Engineer: The target is an alpha/beta hydrolase fold-3 domain-containing protein from Pseudomonadota.

Target sequence: MTPEIRAKLAAYGTELTPGMMGGTQEIYRALQPGLPAGAKLTRDHRYGPDERHRLDIFTKDGLSGAPVLVFVHGGGFVMGDKTTEGSPFYDNIGGFAVDEGYVGVTMTYRLAPAVQWPAGGEDVAAAVTWLRENIAQFGGDPERIFVMGQSAGAVHVADYVARFSPAIAGALLISGIYDVAAAEPNQFQKAYYGEDPFGWAPASTVAGLVTAKIPVLMTVSEFDPVDFQRQAASFAERYATTNKAFPRLHWLAGHNHLSPVLEIGTPDSDLEHHIMNFIATV

Starting minibinder: DEREELRKELEKNREEFEELVERYEKQRKKSKDEDEEDKELFEMIAFLMEKFRSSMKRFDNSPNPKQLLKMVKRMINFLEYLLDKLEKR

Backbone model:
């Protein structure tokens, strides 16, 4: 990250405003190189009956038994997509995967208020089940599936890990909320979890993440809203108390809520290094 | 022809959006901005209205107009959900 980009991201502040989100996207859109040469993209594979039960697969000739990197987008439970018109996001993540010799996957899931908790975690589980059955024909190893989520996507991946105890190779949680009962209520959360925050405790995933049998990587950004920062701190304390070791947690200097995943595919991406090291060592 | 059918449906969504804007303005005029949840609802509705307008500007240049239409319909549905909550308070 250049000092100029860091200064711009710092100036947006920590709040999730249209100006911060739009400005951050514009910075990284301009830096995206496009998909790597030889990348093969197939869109909208159906992993379930809903119109949102779709995933895109990024591969290339010659991949065999490759790690699979699955990306679950954010958007406050009520919006977001795996691809956006006129934008490299999140094809950039699939491109990175292919460039590193992985099979890349980006997926969508059902949205609130049409559905409520635990629909998002169920959709991650359904997508992984489909991938386990089908990814070998795209060069992926069904025993080496890594599931990464950002923001609301991290919440859904965490729910999948905590509730299903899955046999995936690892989970990557980018700026999520895991102690739902302790989160500051907002209308996005009310649309997904229900109107009464006192009823949200069963949706918390922190206990299941702390005791998870699979590797979990967590990140939090320097310019994340404070609630996300408190969530990472609470997880780390609880993890250390329970496991007598510090978790795989990265504090991403100079980053805001969006920039870690939007930076993927650019020449100097911090999150890419953490992803590659995680996949290589677990 | 297919794009023209989608344009007609997009225009229906624009009309629905304009009705939601009128409902928002009516509630805004009545509000004294004293309740924190009311403030949050007004701010979130305004945010989503801005996103809707931005998305509508991109229709003619969209490589996937069906996906854009689904996105704007979801925005309208959530706006209506929030306005219903605000109006019941």
């Amino acid at each position: 990250m250049t000092p100029e980009i860091r200064a711009k991201l710092a100036a947006y502040g920590t709040e999730l405003t249209p100006g911060m989100m739009g400005g951050t996207q514009e910075i990284y859109r301009a830096l995206q190189p496009g998909l790597p040469a030889g990348a093969k993209l197939t869109r909208d594979h159906r992993y379930g009956p809903d119109e949102r039960h779709r995933l895109d697969i990024f591969t290339k000739d010659g991949l065999s038994g490759a790690p699979v990197l699955v990306f679950v987008h954010g958007g406050g439970f009520v919006m977001g997509d795996k691809t956006t018109e006129g934008s490299p996001f999140y094809d950039n993540i699939g491109g990175f995967a292919v460039d590193e010799g992985y099979v890349g996957v980006t997926m969508t899931y059902r949205l609130a208020p049409a559905v409520q908790w635990p629909a998002g975690g169920e959709d991650v589980a359904a997508a992984v089940t489909w991938l386990r059955e089908n990814i070998a024909q795209f060069g992926g190893d069904p025993e080496r599936i890594f599931v990464m989520g950002q923001s609301a996507g991290a919440v859904h991946v965490a729910d999948y890990v905590a509730r299903f105890s899955p046999a995936i190779a690892g989970a990557l949680l980018i700026s999520g909320i895991y102690d739902v009962a302790a989160a500051e209520p907002n209308q996005f959360q009310k649309a997904y979890y229900g109107e009464d925050p006192f009823g949200w405790a069963p949706a918390s995933t922190v206990a299941g993440l702390v005791t998870a049998k699979i590797p979990v990587l967590m990140t939090v950004s320097e310019f994340d809203p404070v609630d996300f920062q408190r969530q990472a701190a609470s997880f780390a304390e609880r993890y250390a108390t329970t496991n007598k070791a510090f978790p795989r947690l990265h504090w991403l200097a100079g980053h805001n809520h969006l920039s870690p995943v939007l930076e993927i595919g650019t020449p100097d991406s911090d999150l890419e290094h953490h992803i590659m090291n995680f996949i290589a060592t677990v | 022809d297919e794009r023209e059918e989608l344009r007609k449906e997009l225009e229906k969504n624009r009309e629905e959006f304009e009705e939601l804007v009128e409902r928002y303005e009516k509630q805004r005029k009545k509000s004294k901005d004293e309740d924190e949840e009311d403030k949050e609802l007004f701010e979130m509705i305004a945010f989503l209205m801005e996103k809707f307008r931005s998305s509508m500007k991109r229709f003619d240049n969209s490589p996937n107009p069906k996906q854009l239409l689904k996105m704007v319909k979801r925005m309208i549905n959530f706006l209506e959900y929030l306005l219903d909550k605000l109006e019941k308070r």

Every structure and outcome here is a model's prediction, with nothing measured in a lab.

What does the binder substitution N64D do?

Analyst: It is predicted to be harmless, with no real gain, so the starting design remains the template, the best design so far. Asn64 sits in a binder loop and only grazes the target's Glu85, as does aspartate. Binder Leu68 picks up packing against Glu85, without evident benefit.

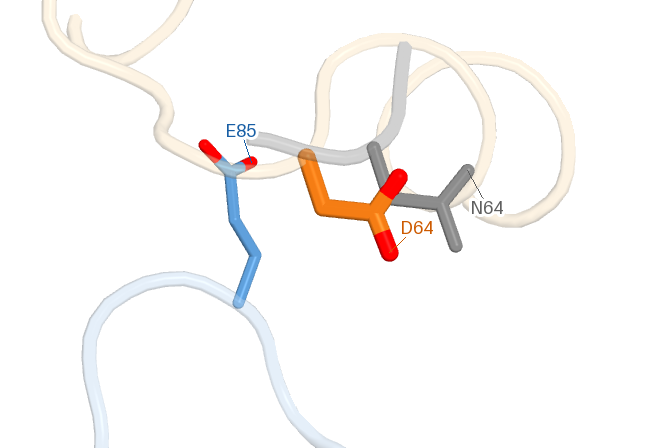
N64D beside target Glu85, with the old side chain in gray, the new one in orange and the target in blue. In every panel, a dashed line is a polar contact in that particular model; only those that persist from model to model count as bonds in the text.

Engineer: What about E37Q+L41I+Q67M?

Analyst: That comes out behind in the prediction. In the template, Glu37 and Leu41 on helix 2 meet target Gln187, and Glu37 forms a salt bridge with target Lys190. On helix 3, Gln67 hydrogen-bonds to target Asp81 and the Thr83 backbone. Removing the charge and the amide could weaken these links, but the variant cannot be placed reliably, so the cause stays open.

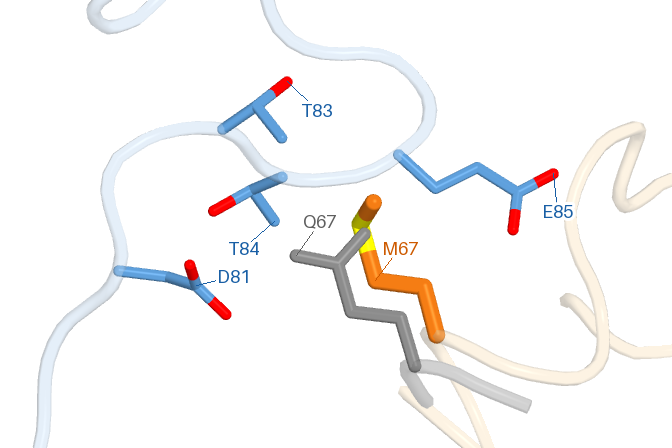
Q67M with target Asp81, Thr83, Thr84 and Glu85.

Engineer: And Q67R+Y81F+K85Q?

Analyst: Computed binding goes down. Besides replacing Gln67, this step removes the binder's Tyr81 hydroxyl and Lys85 charge, both of which engage target Glu195. No dependable arrangement emerges, and the substitutions' effects cannot be separated.

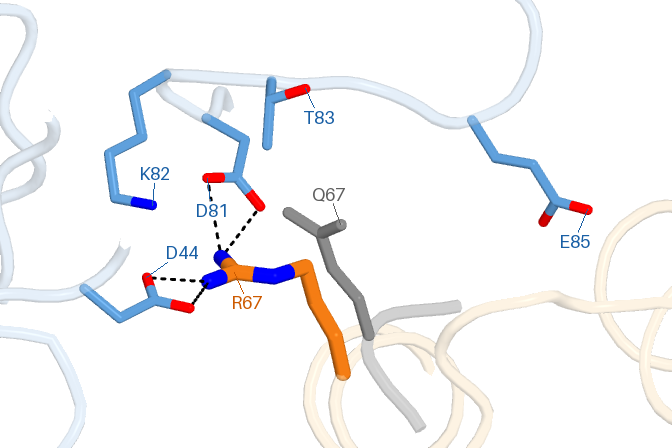
Q67R with target Asp81, Lys82, Thr83 and Glu85.

Engineer: How does E40V+E50G+R58V fare?

Analyst: The calculation disfavors it. All three lie on binder helix 2. Glu40 rests against target Asn186 and Gln187 and hydrogen-bonds to the latter's backbone, while Glu50 and Arg58 make little or no contact. Valine's side chain cannot keep that bond, and glycine may loosen the helix, though the new contacts are too uncertain to check.

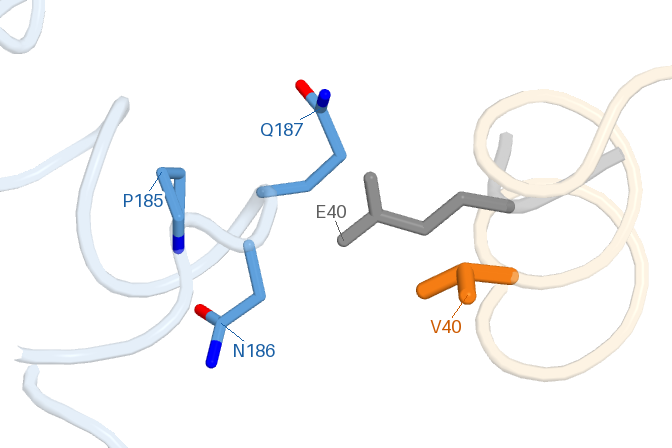
E40V near target Pro185, Asn186 and Gln187.

Engineer: What happens with Q67E+K85R?

Analyst: The design is less likely to bind, by the model. Glutamate at binder position 67 would face the target's acidic Asp81, suggesting repulsion. Arginine keeps the charge of binder Lys85 but might fit differently between target Gln187 and Glu195. Both ideas are inferences, since the model settles on no clear binding mode.

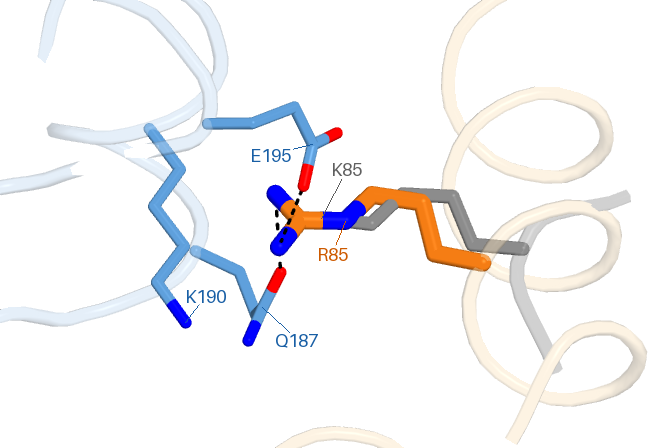
K85R with target Gln187, Lys190 and Glu195.

Engineer: What does R74A do?

Analyst: It comes out far ahead and becomes the template. Arg74, on binder helix 3, presses against the target's Arg52, bringing positive charges together. Alanine merely brushes target Val78 and Leu111, so the gain probably comes from relieving repulsion or crowding. It arrives even though binder Gln67 loses its hydrogen bonds and binder Phe78 leaves target Pro113.

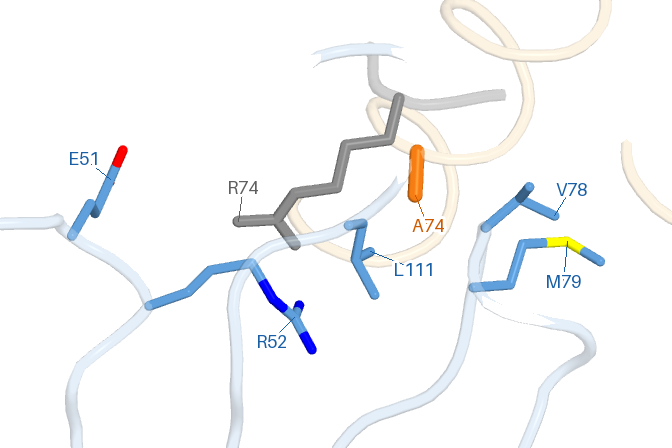
R74A among target Glu51, Arg52, Val78, Met79 and Leu111.

Engineer: And L82I on that template?

Analyst: Computed binding falls sharply, so leucine stays. Both side chains lie against target Gln187 from helix 3, and the contacts do not explain the drop. Isoleucine branches closer to the backbone, which may suit the helix or the local fit less well.

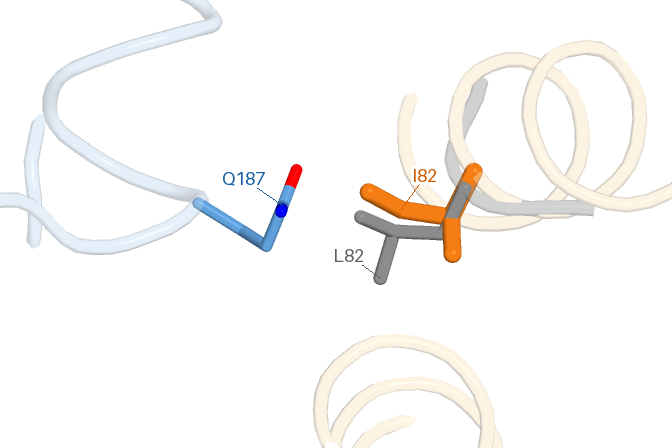
L82I beside target Gln187.

Engineer: How about L41I+P63K?

Analyst: The pair is predicted to be helpful, and both are carried forward. Binder Ile41 meets target Gln187 as leucine does. In the binder loop, Pro63's packing on target Glu85 gives way to a hydrogen bond from the Lys63 backbone, which has the amide hydrogen that proline lacks. Binder Ser62 loses its packing there, but Gln67 now bonds to the backbones of target Thr83 and Glu85 and touches Thr84. The loop is a plausible source of the gain, though neither substitution is isolated.

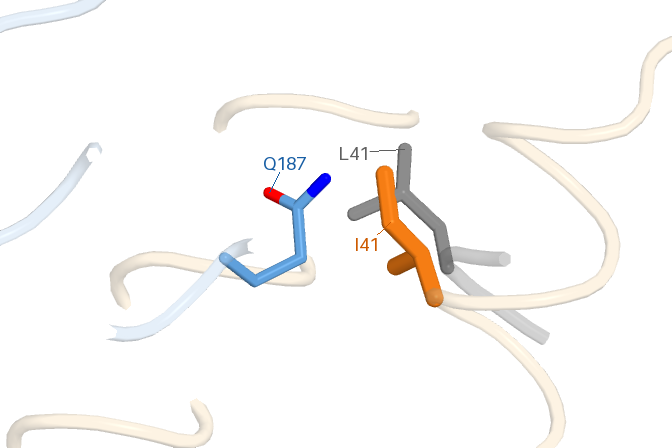
L41I beside target Gln187.

Engineer: What comes of E40M+L48F+L82F?

Analyst: It is strongly disfavored by the calculation. In the template, Glu40 and Leu82 contact target Gln187, and Leu48 sits against target Met79. Aromatic rings may be too bulky for these leucine sites, but there is no trustworthy model of the new interface to confirm that.

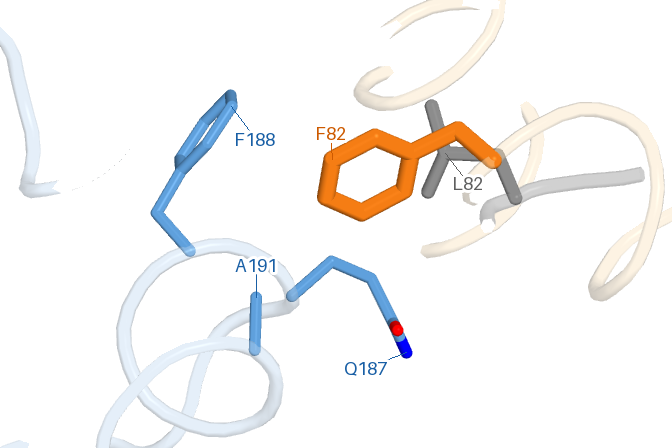
L82F with target Gln187, Phe188 and Ala191.

Engineer: And K70H+F78A?

Analyst: This step is predicted to be harmful. On binder helix 3, His70 gains a hydrogen bond to target Glu51, which lysine hardly reaches. However, binder Phe78 spans the target's Val78, Gln187 and Phe188, and alanine retains only Val78. Losing the ring probably outweighs both the new bond and added packing by binder Glu40 and Phe47.

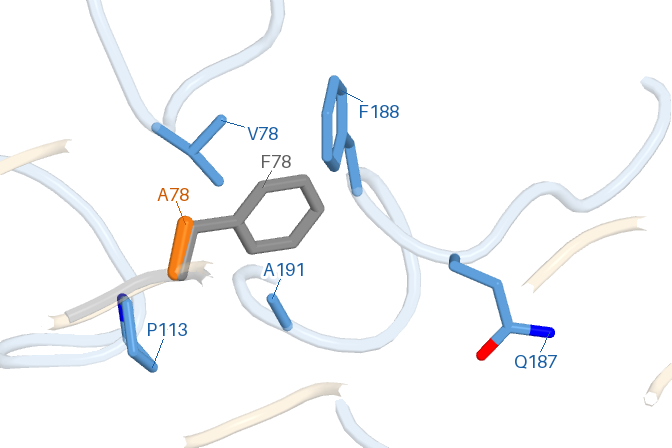
F78A among target Val78, Pro113, Gln187, Phe188 and Ala191.

Engineer: What does K85Q do alone?

Analyst: Computed binding holds about level, and the template keeps lysine. Binder Lys85 hydrogen-bonds to target Gln187 and forms a salt bridge with Glu195, whereas glutamine just hydrogen-bonds to Glu195. Binder Lys88 takes over the salt bridge, which may compensate.

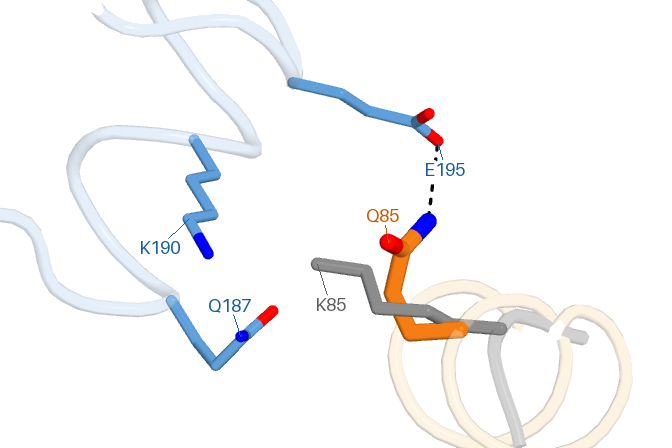
K85Q with target Gln187, Lys190 and Glu195.

Engineer: What about K63F+N64F?

Analyst: It falls behind in the prediction. Both binder loop residues make backbone hydrogen bonds to target Glu85 in the template. With the phenylalanines those bonds vanish: Phe63 scarcely reaches Glu85, and Phe64 only leans on it. Binder Gln67 also loses its hold on target Thr83 and Thr84, so large hydrophobic rings seem to disturb this polar patch.

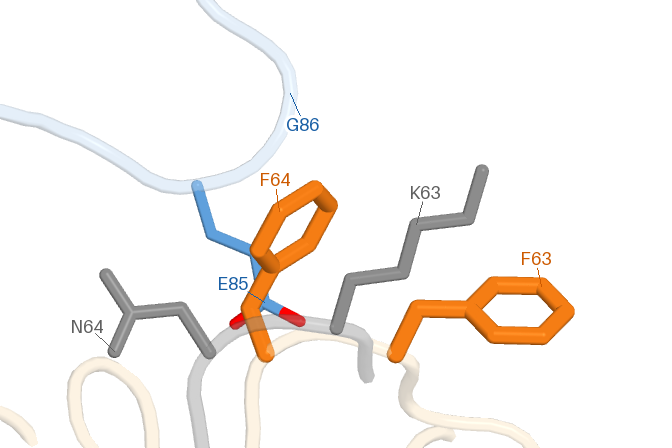
K63F+N64F near target Glu85 and Gly86.

Engineer: How does L82N fare?

Analyst: The model makes it much less likely to bind. The smaller, polar asparagine nearly loses contact with target Gln187, and a new bond from binder Tyr81 to the target's Lys190 backbone does not make up for it. Since isoleucine also does badly, this site seems to need leucine's shape as well as its hydrophobicity.

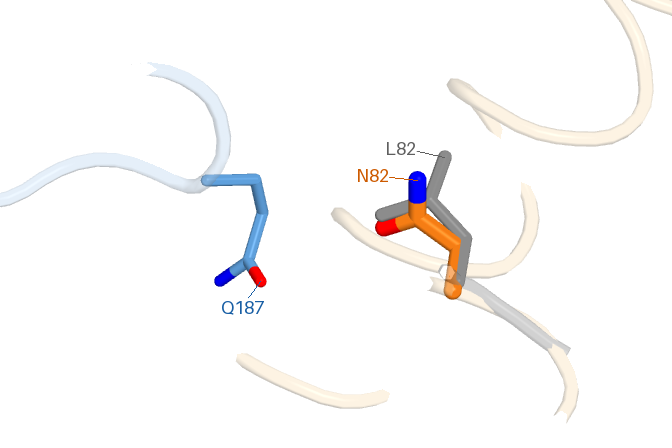
L82N beside target Gln187.

Engineer: And E37R+I41L?

Analyst: Computed binding goes down steeply. Binder Glu37 bonds to target Gln187 and pairs with Lys190, while arginine finds no stable partner. Leu41 still rests on Gln187, as in earlier templates. Reversing the charge beside Lys190 is the likelier cause, although the return to leucine may contribute.

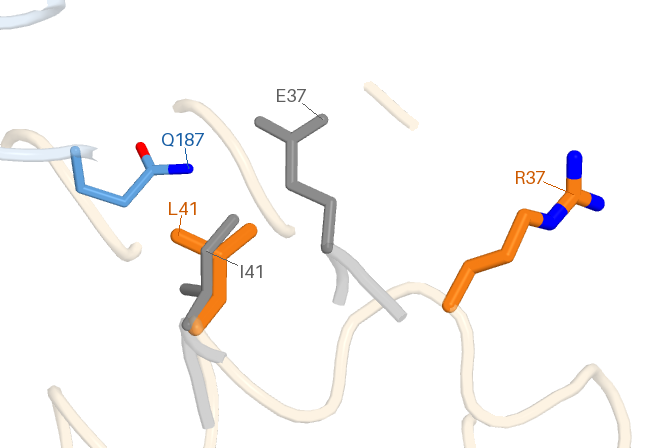
E37R+I41L near target Gln187, with the old binder laid onto the new pose.

Engineer: What happens with K70M+Y81F?

Analyst: The calculation favors it, and both join the template. Binder Met70 lies against target Glu51, where lysine makes only glancing contact. Binder Phe81 gives up tyrosine's hydrogen bonds to target Glu195 and the Ala191 backbone, but keeps its packing on Pro113 and Ala191 and adds Lys190. Binder Gln67 regains target Asp81 while losing Thr84 and Glu85. The hydroxyl appears dispensable here, though the credit cannot be divided.

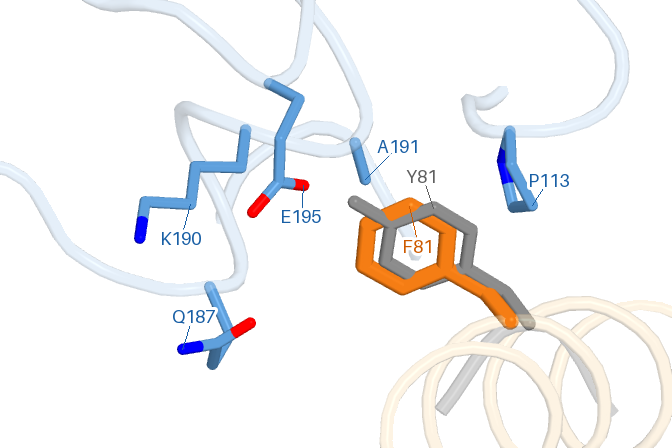
Y81F among target Pro113, Gln187, Lys190, Ala191 and Glu195.

Engineer: How about R14K+V72M+K85Q?

Analyst: It comes out ahead in the prediction and becomes the template. Binder positions 14 and 72, on helices 1 and 3, have no lasting target contact before or after. Gln85 again bonds to target Glu195 as binder Lys88 supplies the salt bridge, and a positive charge near target Lys190 disappears. Yet K85Q alone is neutral on the previous template, so the contacts do not fully explain the gain. The other substitutions or the changed background may matter.

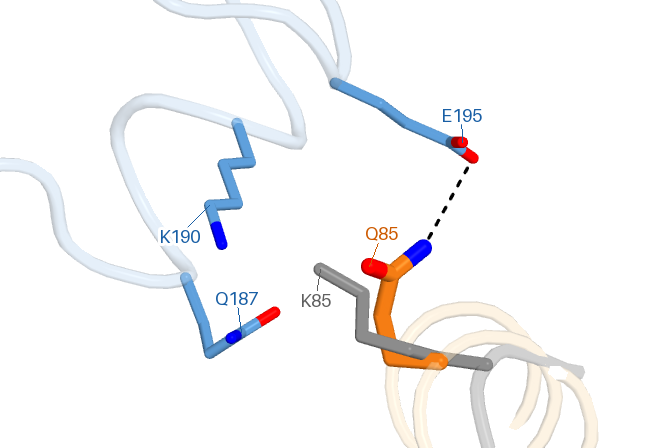
K85Q beside target Gln187, Lys190 and Glu195.

Engineer: And K57D+N77R+D84K?

Analyst: That is predicted to make little difference, so the template stands. Binder Arg77 keeps asparagine's contact with target Pro113 and extends to Ala114, without apparent benefit. Binder positions 57 and 84 make no consistent contact in either version.

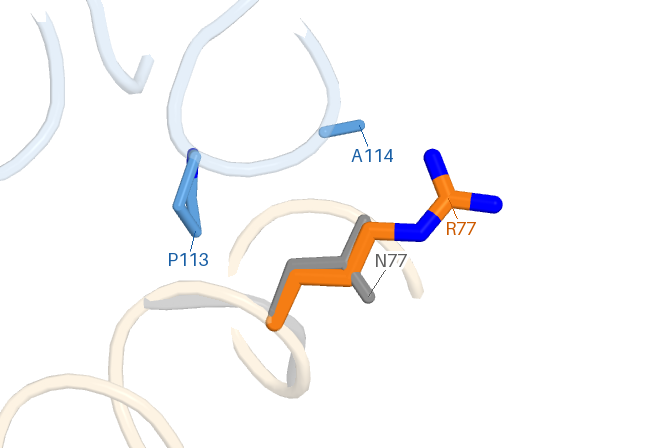
N77R with target Pro113 and Ala114.

Engineer: Which design is best overall?

Analyst: The one carrying R14K+L41I+P63K+K70M+V72M+R74A+Y81F+K85Q. It is predicted to be far more likely to bind than the start, and its interface is modelled with confidence.

Final sequence: DEREELRKELEKNKEEFEELVERYEKQRKKSKDEDEEDKEIFEMIAFLMEKFRSSMKRFDNSKNPKQLLMMMKAMINFLEFLLDQLEKR

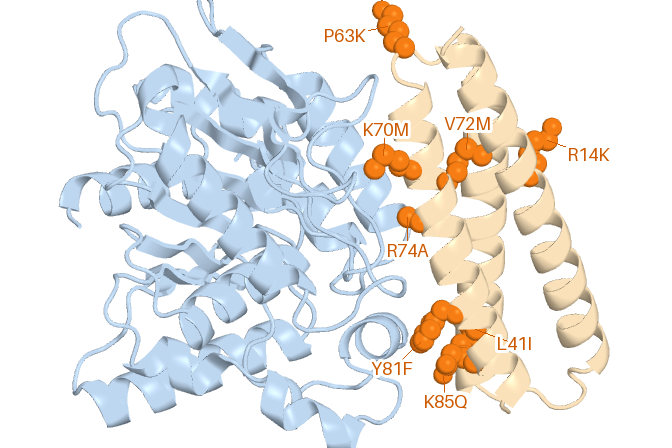
The whole final complex, with the target pale blue, the binder pale orange and side chains that differ from the start as orange spheres.

Engineer: What does this target want from a binder?

Analyst: The predictions favor hydrophobic packing around the target's Gln187, Phe188 and Ala191. Binder Phe78, Phe81 and Leu82 supply it from helix 3, with Ile41 and Met44 alongside. Leucine at 82 has the most direct support, since both isoleucine and asparagine sharply lower computed binding.

Around that core, the favored designs match polar groups. Binder Glu37 pairs with target Lys190, and binder Gln85 and Lys88 engage target Glu195. Binder Gln67 bonds to target Asp81 and Thr83, while the binder loop at Ser62 and Lys63 bonds to target Glu85. Near target Glu51 and Arg52, the best design has a neutral methionine at 70 and a small alanine at 74, the clearest single gain.

The predictions argue against positive charge at binder position 74, beside target Arg52. With less certainty, because the substitutions come in groups, they also disfavor positive charge at 37, replacing Glu40 or Gln67, shrinking Phe78, and putting bulky rings in the loop or at 48 and 82.